# Variants of a nanobody against a Streptomyces beta/gamma crystallin

Our target is a beta/gamma crystallin from Streptomyces: MRKNLKTLAMAASGLALALGGSTVAVAAPQGDVSTQVSCYDGASSFSKASGRHTTSVFKTSTRCNDINLKMGSSGRYVKVCFKLSSGSFDCQSDYKWAPSGSWKVIATNVRDFQEFVFFFQTTGSASGSYAA

Our starting binder is a nanobody, numbered sequentially along its chain: QVQLQESGGGLVQAGGSLRLSCAASGSTFSTNTMGWYRQAPGKEREFVAAINGDGGTGYRDSVKGRFTISRDNAKNTVYLQMNSLKPEDTAVYYCAAKVRSYDGVSRNWGQGTQVTVSS

Here is the predicted structure of the unmutated complex.
């Protein structure tokens, strides 16, 4: 669901599962489905003006585990830079290709409410959607 | 597995305050993102506030400045201080613990506590 699926199902209750006890990876997590907003359904749009490498600062949410990007304009090489509490940025070492029209995971297993920017390899304008 | 028990709901006049508590039992409380969601009759459950294991927070825009989420890891408890309450804040409030599953995000939910704000 998270990357290519929507959070499914209807309202959930806290008592949906008496745990079977064998695995914490619950195959029937009926309670979560009441939220109706999945990672990609909560995507935001972005645009970046020509002349700079970075977007404005964005913040990860509780809806996603990863930072995902779908280019609306042409595909681009991109990386994520995390804004630290010091105000400096800690960037991924390698660019990833983000194709036009399809989702690409740029950073995995990112904590919630982490500030970040997309850093594009070139300075041309860019637009699209992100989910984080 | 995390089990969650909310308390602190009730009836309050507009402009008043309530403090919700959510006691968690089980492992990994200190590392899980904990959150509050709410559901009014006939509406979808909606995000209110969450706090990650490091103390970072996020809020629904309509509650920023009025609601404060906090956690006490020694007591395995998360709190929601709700100030300047409005009738539109009336809902059942649910505590949730975020859990990674095989294919995404899952949440363990509490039973909910009713908050009613009279005009």
């Amino acid at each position: 669901m998270r990357k290519n699926l929507k959070t499914l199902a209807m309202a959930a209750s806290g008592l949906a599962l008496a745990l079977g006890g064998s695995t914490v990876a619950v195959a029937a997590p009926q309670g979560d489905v009441s939220t109706q907003v999945s990672c990609y359904d909560g995507a935001s749009s972005f645009s970046k003006a020509s002349g700079r490498h970075t977007t404005s600062v964005f913040k990860t949410s509780t809806r996603c585990n990863d930072i995902n990007l779908k280019m609306g304009s042409s595909g681009r090489y991109v990386k994520v830079c995390f804004k630290l509490s010091s105000g400096s940025f800690d960037c991924q070492s390698d660019y990833k290709w983000a194709p036009s029209g399809s989702w690409k995971v740029i950073a995995t297993n990112v904590r919630d409410f982490q500030e970040f920017v997309f850093f594009f390899q070139t300075t041309g304008s860019a637009s699209g959607s992100y989910a984080a | 597995q995390v089990q969650l028990q909310e308390s602190g709901g009730g009836l309050v006049q507009a402009g008043g305050s309530l403090r919700l508590s959510c006691a968690a039992s089980g492992s990994t409380f200190s590392t899980n993102t904990m959150g509050w969601y709410r559901q009014a009759p006939g509406k979808e459950r909606e995000f209110v506030a969450a706090i990650n294991g490091d103390g970072g927070t996020g809020y629904r825009d309509s509650v920023k400045g009025r609601f404060t989420i906090s956690r006490d890891n020694a007591k395995n408890t998360v709190y929601l201080q709700m100030n300047s309450l409005k009738p539109e804040d009336t809902a059942v409030y649910y505590c949730a613990a975020k859990v990674r599953s095989y294919d995404g995000v899952s949440r363990n939910w509490g039973q909910g506590t009713q908050v009613t704000v009279s005009s």

Nothing here is measured in an experiment; the structures and the effects on binding are all computed predictions.

## Isoleucine in place of Thr57, tyrosine in place of Lys98

This variant ranks far worse than the start. The binder's Lys98, in CDR3, forms a salt bridge with target Asp112 and hydrogen bonds to the target backbone at Thr62 and Cys64, while Thr57, in CDR2, only grazes the surface. The variant has no reliable pose, but tyrosine is bulky and uncharged, so we can suspect the edit at 98. We keep the start.

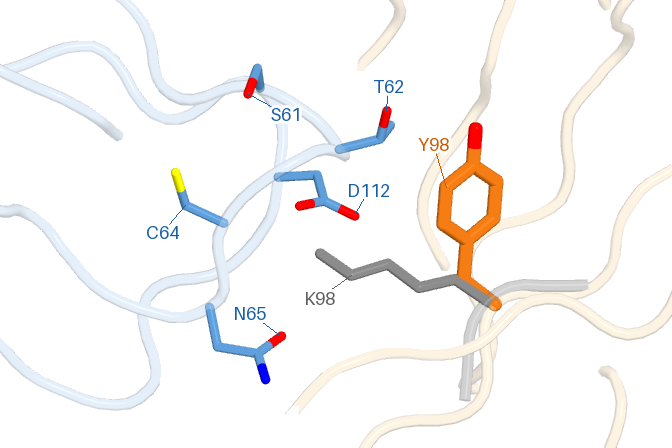
Tyrosine (orange) in place of Lys98 (gray), laid onto the earlier pose, with target Thr62, Cys64 and Asp112 in blue. Throughout, dashed lines are the polar contacts of just the one model drawn; the description keeps to bonds found in a majority of the models.

## Threonine in place of Asp54 and of Arg107

Predicted binding is sharply reduced. Asp54, in CDR2, pairs with the opposite charge of target Arg111, and Arg107, in CDR3, hydrogen bonds to target Thr62. A short, neutral threonine offers neither the aspartate's charge nor the arginine's reach. With both changed and no dependable pose, we cannot divide the blame.

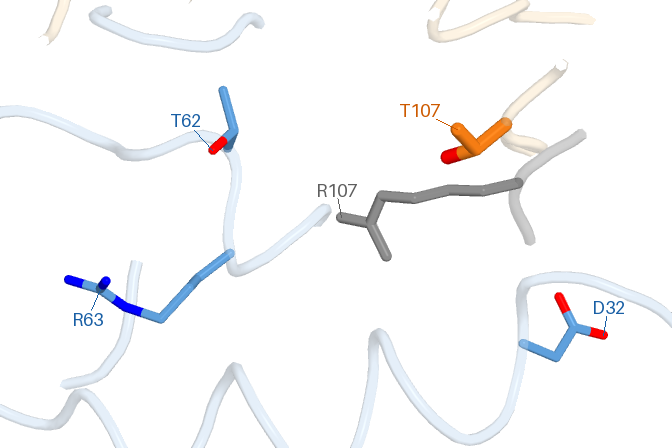
Threonine in place of Arg107, with target Asp32, Thr62 and Arg63.

## Glycine in place of Ser101, aspartate in place of Gly104

These CDR3 edits rank worse. The binder's Ser101 has no steady contact, but its Gly104 makes a backbone hydrogen bond to target Asn65. Glycine allows backbone shapes that other residues resist, so moving it along the loop may disturb that bond, although the new pose is too uncertain to tell.

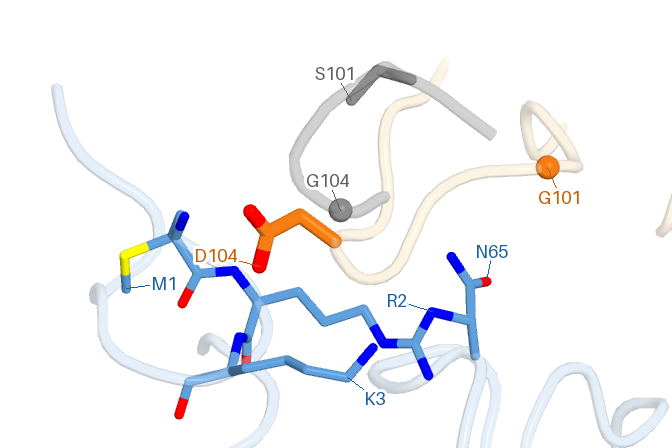
Glycine in place of Ser101 and aspartate in place of Gly104, laid onto the earlier pose, with target Arg2 and Asn65.

## Histidine in place of Lys98, tyrosine in place of Asp103

Here the ranking is far worse, and no clear pose emerges. In CDR3, Asp103 only brushes target Arg2, so there is little contact to lose. Histidine is shorter than lysine and mostly neutral, and probably cannot bridge target Asp112 and the nearby backbone as the binder's Lys98 does.

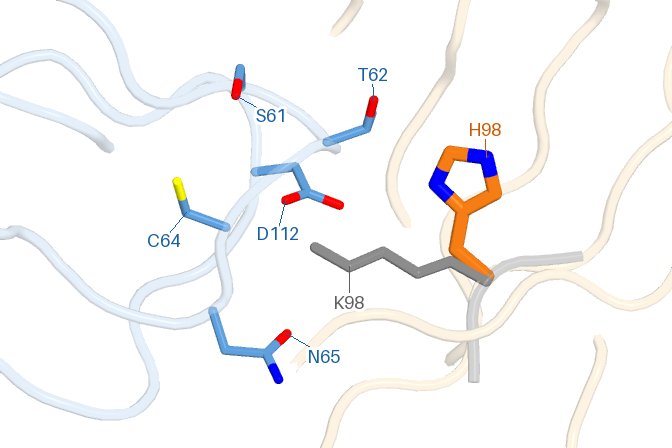
Histidine in place of Lys98, laid onto the earlier pose, with target Thr62, Cys64 and Asp112.

## Alanine in place of Gly58, glycine in place of Arg100

We see a large reduction in predicted binding. Gly58, in CDR2, skims target Phe113, while Arg100, in CDR3, rests against target Asn65. Glycine removes that arginine side chain and may loosen the loop, but we have no trustworthy pose to check. The start remains the best design so far.

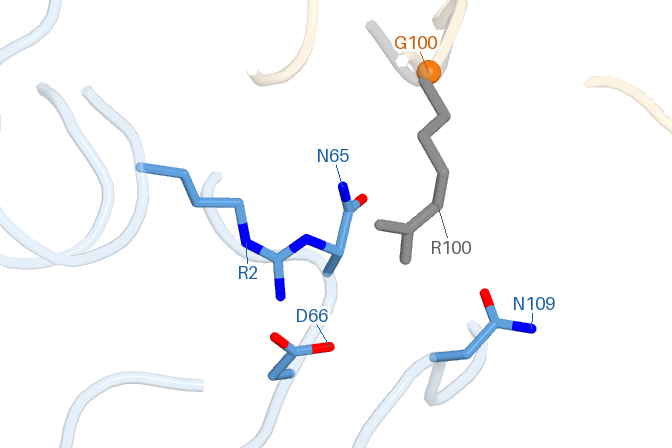
Glycine in place of Arg100, laid onto the earlier pose, with target Asn65, Asp66 and Asn109.

## Leucine in place of Ser101, phenylalanine in place of Arg107

This variant ranks better, and we carry both edits forward. The binder's Phe107 gives up arginine's hydrogen bonds to target Thr62, lies against target Val37 and Thr62, and pairs its backbone with that of target Thr35. Binder Leu101 makes only light contact.

The pose shifts too: binder Arg100 gains a salt bridge with target Asp112 and a hydrogen bond to the backbone of target Val110. The benefit may therefore come partly from reseating the whole loop.

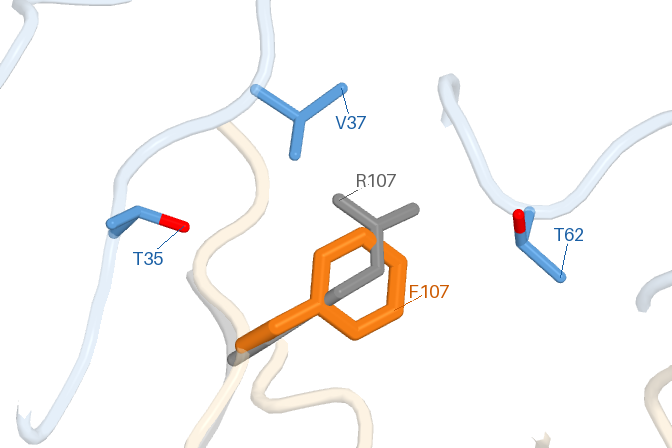
Phenylalanine in place of Arg107, with the old binder laid onto the new pose beside target Thr35, Val37 and Thr62.

## Valine in place of Ala50, tryptophan in place of Val105

Against the new best design so far, this pair ranks far worse. Ala50, in CDR2, sits against target Phe113. Val105, in CDR3, nestles against target Arg63 and Cys64 and shares a backbone hydrogen bond with target Val37. Both edits add bulk where the surfaces already meet, so crowding is plausible, though the pose is unresolved.

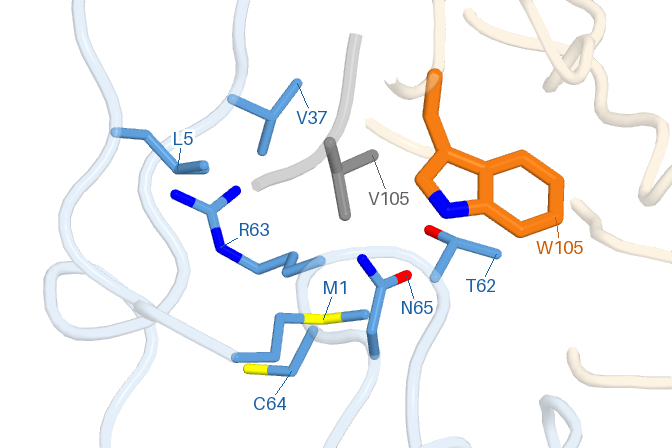
Tryptophan in place of Val105, laid onto the earlier pose, with target Val37, Arg63 and Cys64.

## Tyrosine in place of Thr57, histidine in place of Leu101

Predicted binding is essentially unchanged, and neither edit is kept. Binder position 57 bonds to target Lys59 through its backbone, which may be why tyrosine preserves the contact. In a shifted pose, the backbone of binder His101 bonds to target Asn65, and binder Ser106 bonds to target Ser34. Notice that extra hydrogen bonds need not lift the ranking.

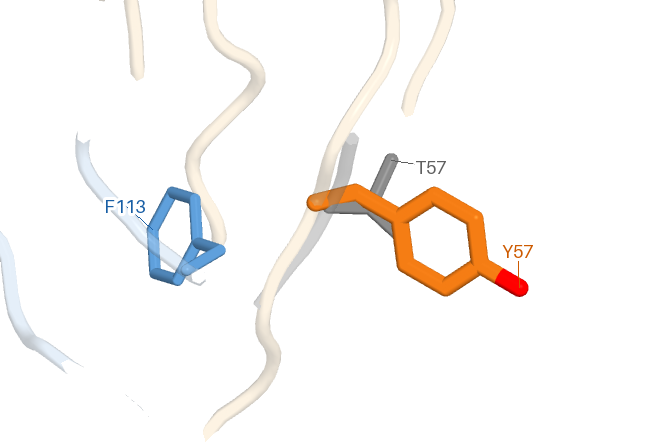
Tyrosine in place of Thr57, with the old binder laid onto the new pose beside target Phe113.

## Lysine in place of Arg100, threonine in place of Val105

This variant ranks far worse and cannot be placed reliably. The binder's Arg100 reaches target Asn65, Asn109, Val110 and Asp112; lysine keeps the charge but lacks arginine's broad hydrogen-bonding head. Threonine resembles valine in shape but would bring a hydroxyl into the packing against target Arg63 and Cys64. Either difference could matter.

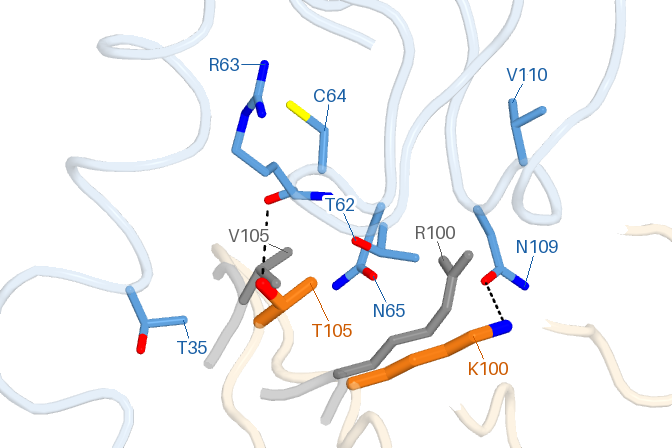
Lysine in place of Arg100 and threonine in place of Val105, with target Arg63, Cys64, Asn65 and Asn109.

## Aspartate in place of Asn52, glutamine in place of Ser106

Predicted binding is greatly reduced, with no convincing pose. Asn52, in CDR2, hydrogen bonds to the backbone of target Asp112, whereas Ser106, in CDR3, hardly meets the target. Aspartate loses the amide's hydrogen bond donor and would put a negative charge near another, making it the likelier cause.

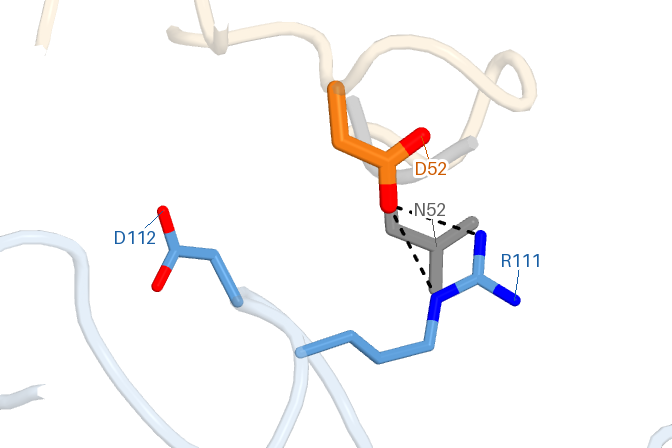
Aspartate in place of Asn52, with target Arg111 and Asp112.

## Serine in place of Lys98, tryptophan in place of Val105

Together these CDR3 edits rank far worse. Serine cannot supply lysine's salt bridge to target Asp112, and tryptophan may overfill valine's place against target Arg63 and Cys64. Lacking a reliable pose, we infer both explanations from the old contacts.

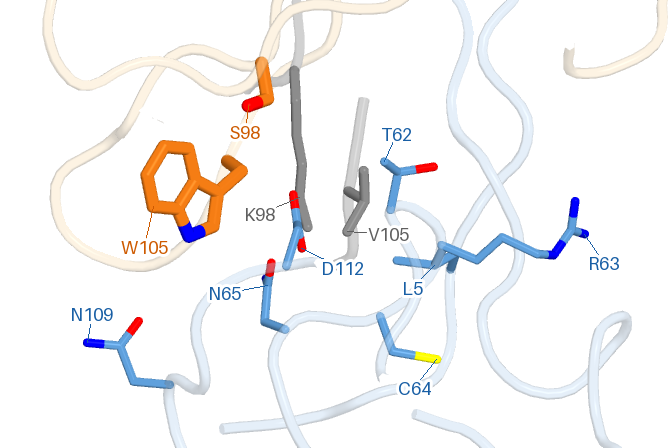
Serine in place of Lys98 and tryptophan in place of Val105, laid onto the earlier pose, with target Arg63, Cys64 and Asp112.

## Leucine in place of Gly56, arginine in place of Leu101

Predicted binding is improved, and this becomes the best design so far. In CDR2, Gly56 scarcely reaches target Phe113, while leucine lies against both Phe113 and its neighbor Arg111. An aromatic ring and an arginine's hydrocarbon stem are natural partners for leucine. The pose shifts, and binder Arg101 bonds to target Asn65 through its backbone, so either edit may contribute.

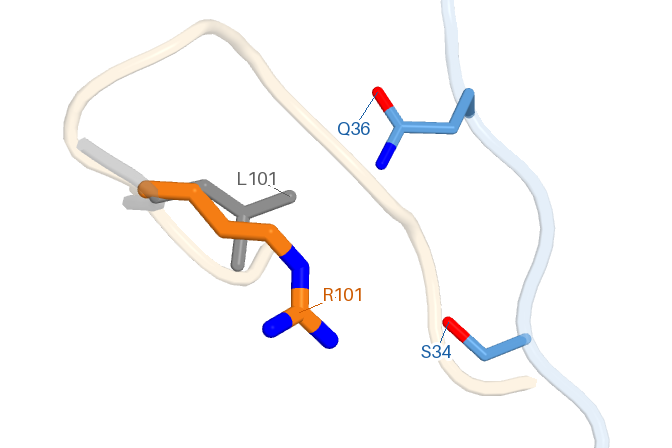
Arginine in place of Leu101, with target Ser34 and Gln36.

## Aspartate in place of Asn52, isoleucine in place of Val105

This pair ranks far worse and leaves the pose uncertain. Aspartate again threatens the bond from binder position 52 to the backbone of target Asp112. Isoleucine adds just one carbon against target Val37, Arg63 and Cys64, and we cannot say whether it would be tolerated alone.

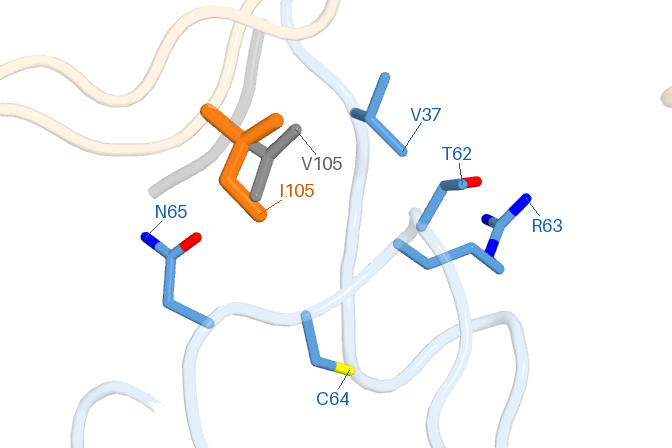
Isoleucine in place of Val105, laid onto the earlier pose, with target Val37, Arg63 and Cys64.

## Glycine in place of Arg101, tyrosine in place of Asn108

Predicted binding is reduced. In CDR3, position 101 loses its backbone bond to target Asn65, and position 108 loses its faint contact with target Val33 and Ser34. As the pose moves, binder Gly104 also lets go of Asn65, and binder Val105 slides from target Arg63 and Cys64 onto Asn65. A more flexible loop might explain this rearrangement.

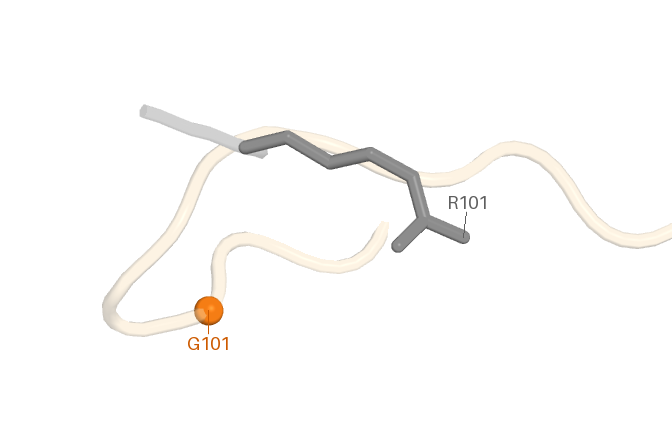
Glycine in place of Arg101, with the old binder laid onto the new pose and no target residue near enough to draw.

## Glutamine in place of Asn32, glutamate in place of Ser106

This variant ranks better, and we keep both edits. Position 32, in CDR1, has no steady contact before or after, and position 106, in CDR3, gives up a glancing one. In the shifted pose, binder Phe47 leaves target Phe113, and binder Arg100 loses its hydrogen bond to target Asn65. The contacts do not explain the gain.

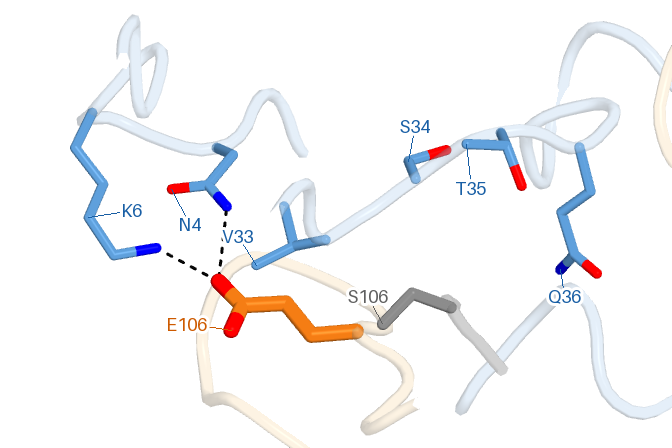
Glutamate in place of Ser106, with target Lys6, Ser34, Thr35 and Gln36.

## Tyrosine in place of Thr33, isoleucine in place of Thr57

The ranking is far worse, with no dependable pose. Thr33, in CDR1, fits against target Asp112 and hydrogen bonds to it; tyrosine carries its hydroxyl much farther out and probably cannot do the same. Isoleucine at binder position 57, whose backbone bonds to target Lys59, has now appeared in two poorly ranked variants and may share the blame.

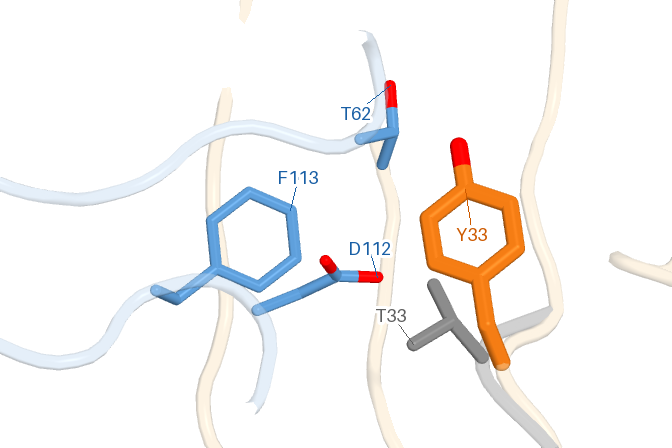
Tyrosine in place of Thr33, laid onto the earlier pose, with target Thr62, Asp112 and Phe113.

## Valine in place of Leu56, isoleucine in place of Arg101

Predicted binding is strongly reduced. The binder's shorter Val56 loses target Arg111 and only grazes Phe113, while its Ile101 trades the backbone bond to target Asn65 for packing against Gln36. The pose shifts, breaking the bond from binder Thr57 to target Lys59 and the salt bridge from binder Arg100 to target Asp112. New packing of binder Phe107 against target Val37 apparently cannot compensate.

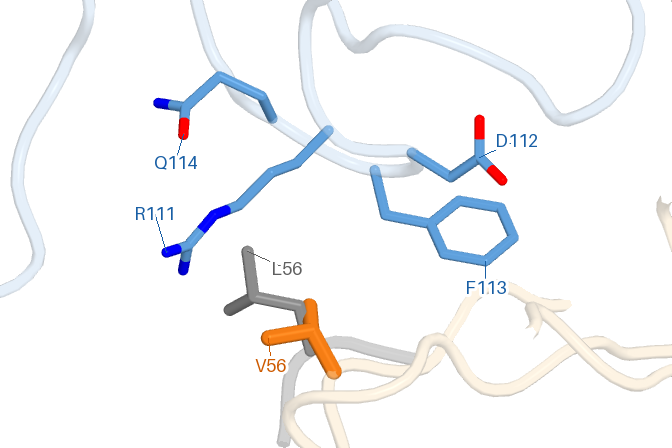
Valine in place of Leu56, with target Arg111 and Phe113.

## Arginine in place of Lys98, tyrosine in place of Phe107

This variant ranks far worse. Yet binder Arg98 keeps lysine's contacts and adds a hydrogen bond to target Asn65, and binder Tyr107 hydrogen bonds to target Thr62, which phenylalanine by now only brushes. Binder Arg100 does lose its packing against Asn65, but the contacts hardly account for so large a drop.

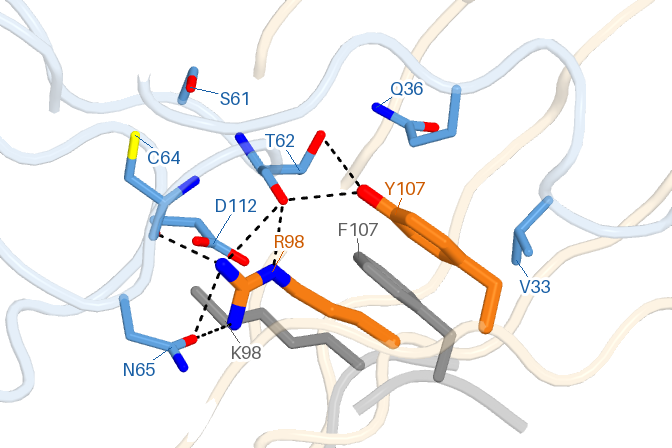
Arginine in place of Lys98 and tyrosine in place of Phe107, with target Thr62, Asn65 and Asp112.

## What this target wants from a binder

The best design overall ranks far better than the start and has a confidently predicted interface: QVQLQESGGGLVQAGGSLRLSCAASGSTFSTQTMGWYRQAPGKEREFVAAINGDGLTGYRDSVKGRFTISRDNAKNTVYLQMNSLKPEDTAVYYCAAKVRRYDGVEFNWGQGTQVTVSS

It differs from the start in carrying Gln32, Leu56, Arg101, Glu106 and Phe107.

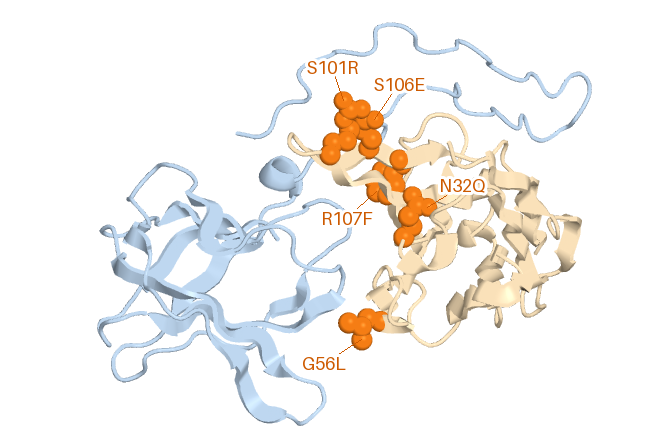
The whole final complex, with the target pale blue, the binder pale orange and the side chains that differ from the start as orange spheres.

The predictions favor a binder built around target Asp112. The binder's Lys98 and Arg100 supply positive charge, its small Thr33 supplies a hydrogen bond, and its neutral Asn52 bonds to the backbone. Next door, target Arg111 and Phe113 are met by an acidic Asp54, a small Ala50 and a hydrophobic side chain with leucine's reach at 56.

Along target Thr62 to Asn65, the favored binder anchors Lys98 to the backbone, packs a compact Val105, and makes hydrogen bonds from framework Tyr37 and the backbones of Arg101 and Gly104. Phenylalanine at 107 accompanies a gain, though it ends with little contact.

The predictions argue against replacing the binder's Lys98 or Arg100, even with the same charge, and against aspartate at 52, glycine at 101, or added bulk at 33, 50 and 105. Because the edits come in pairs, each of these preferences remains an inference.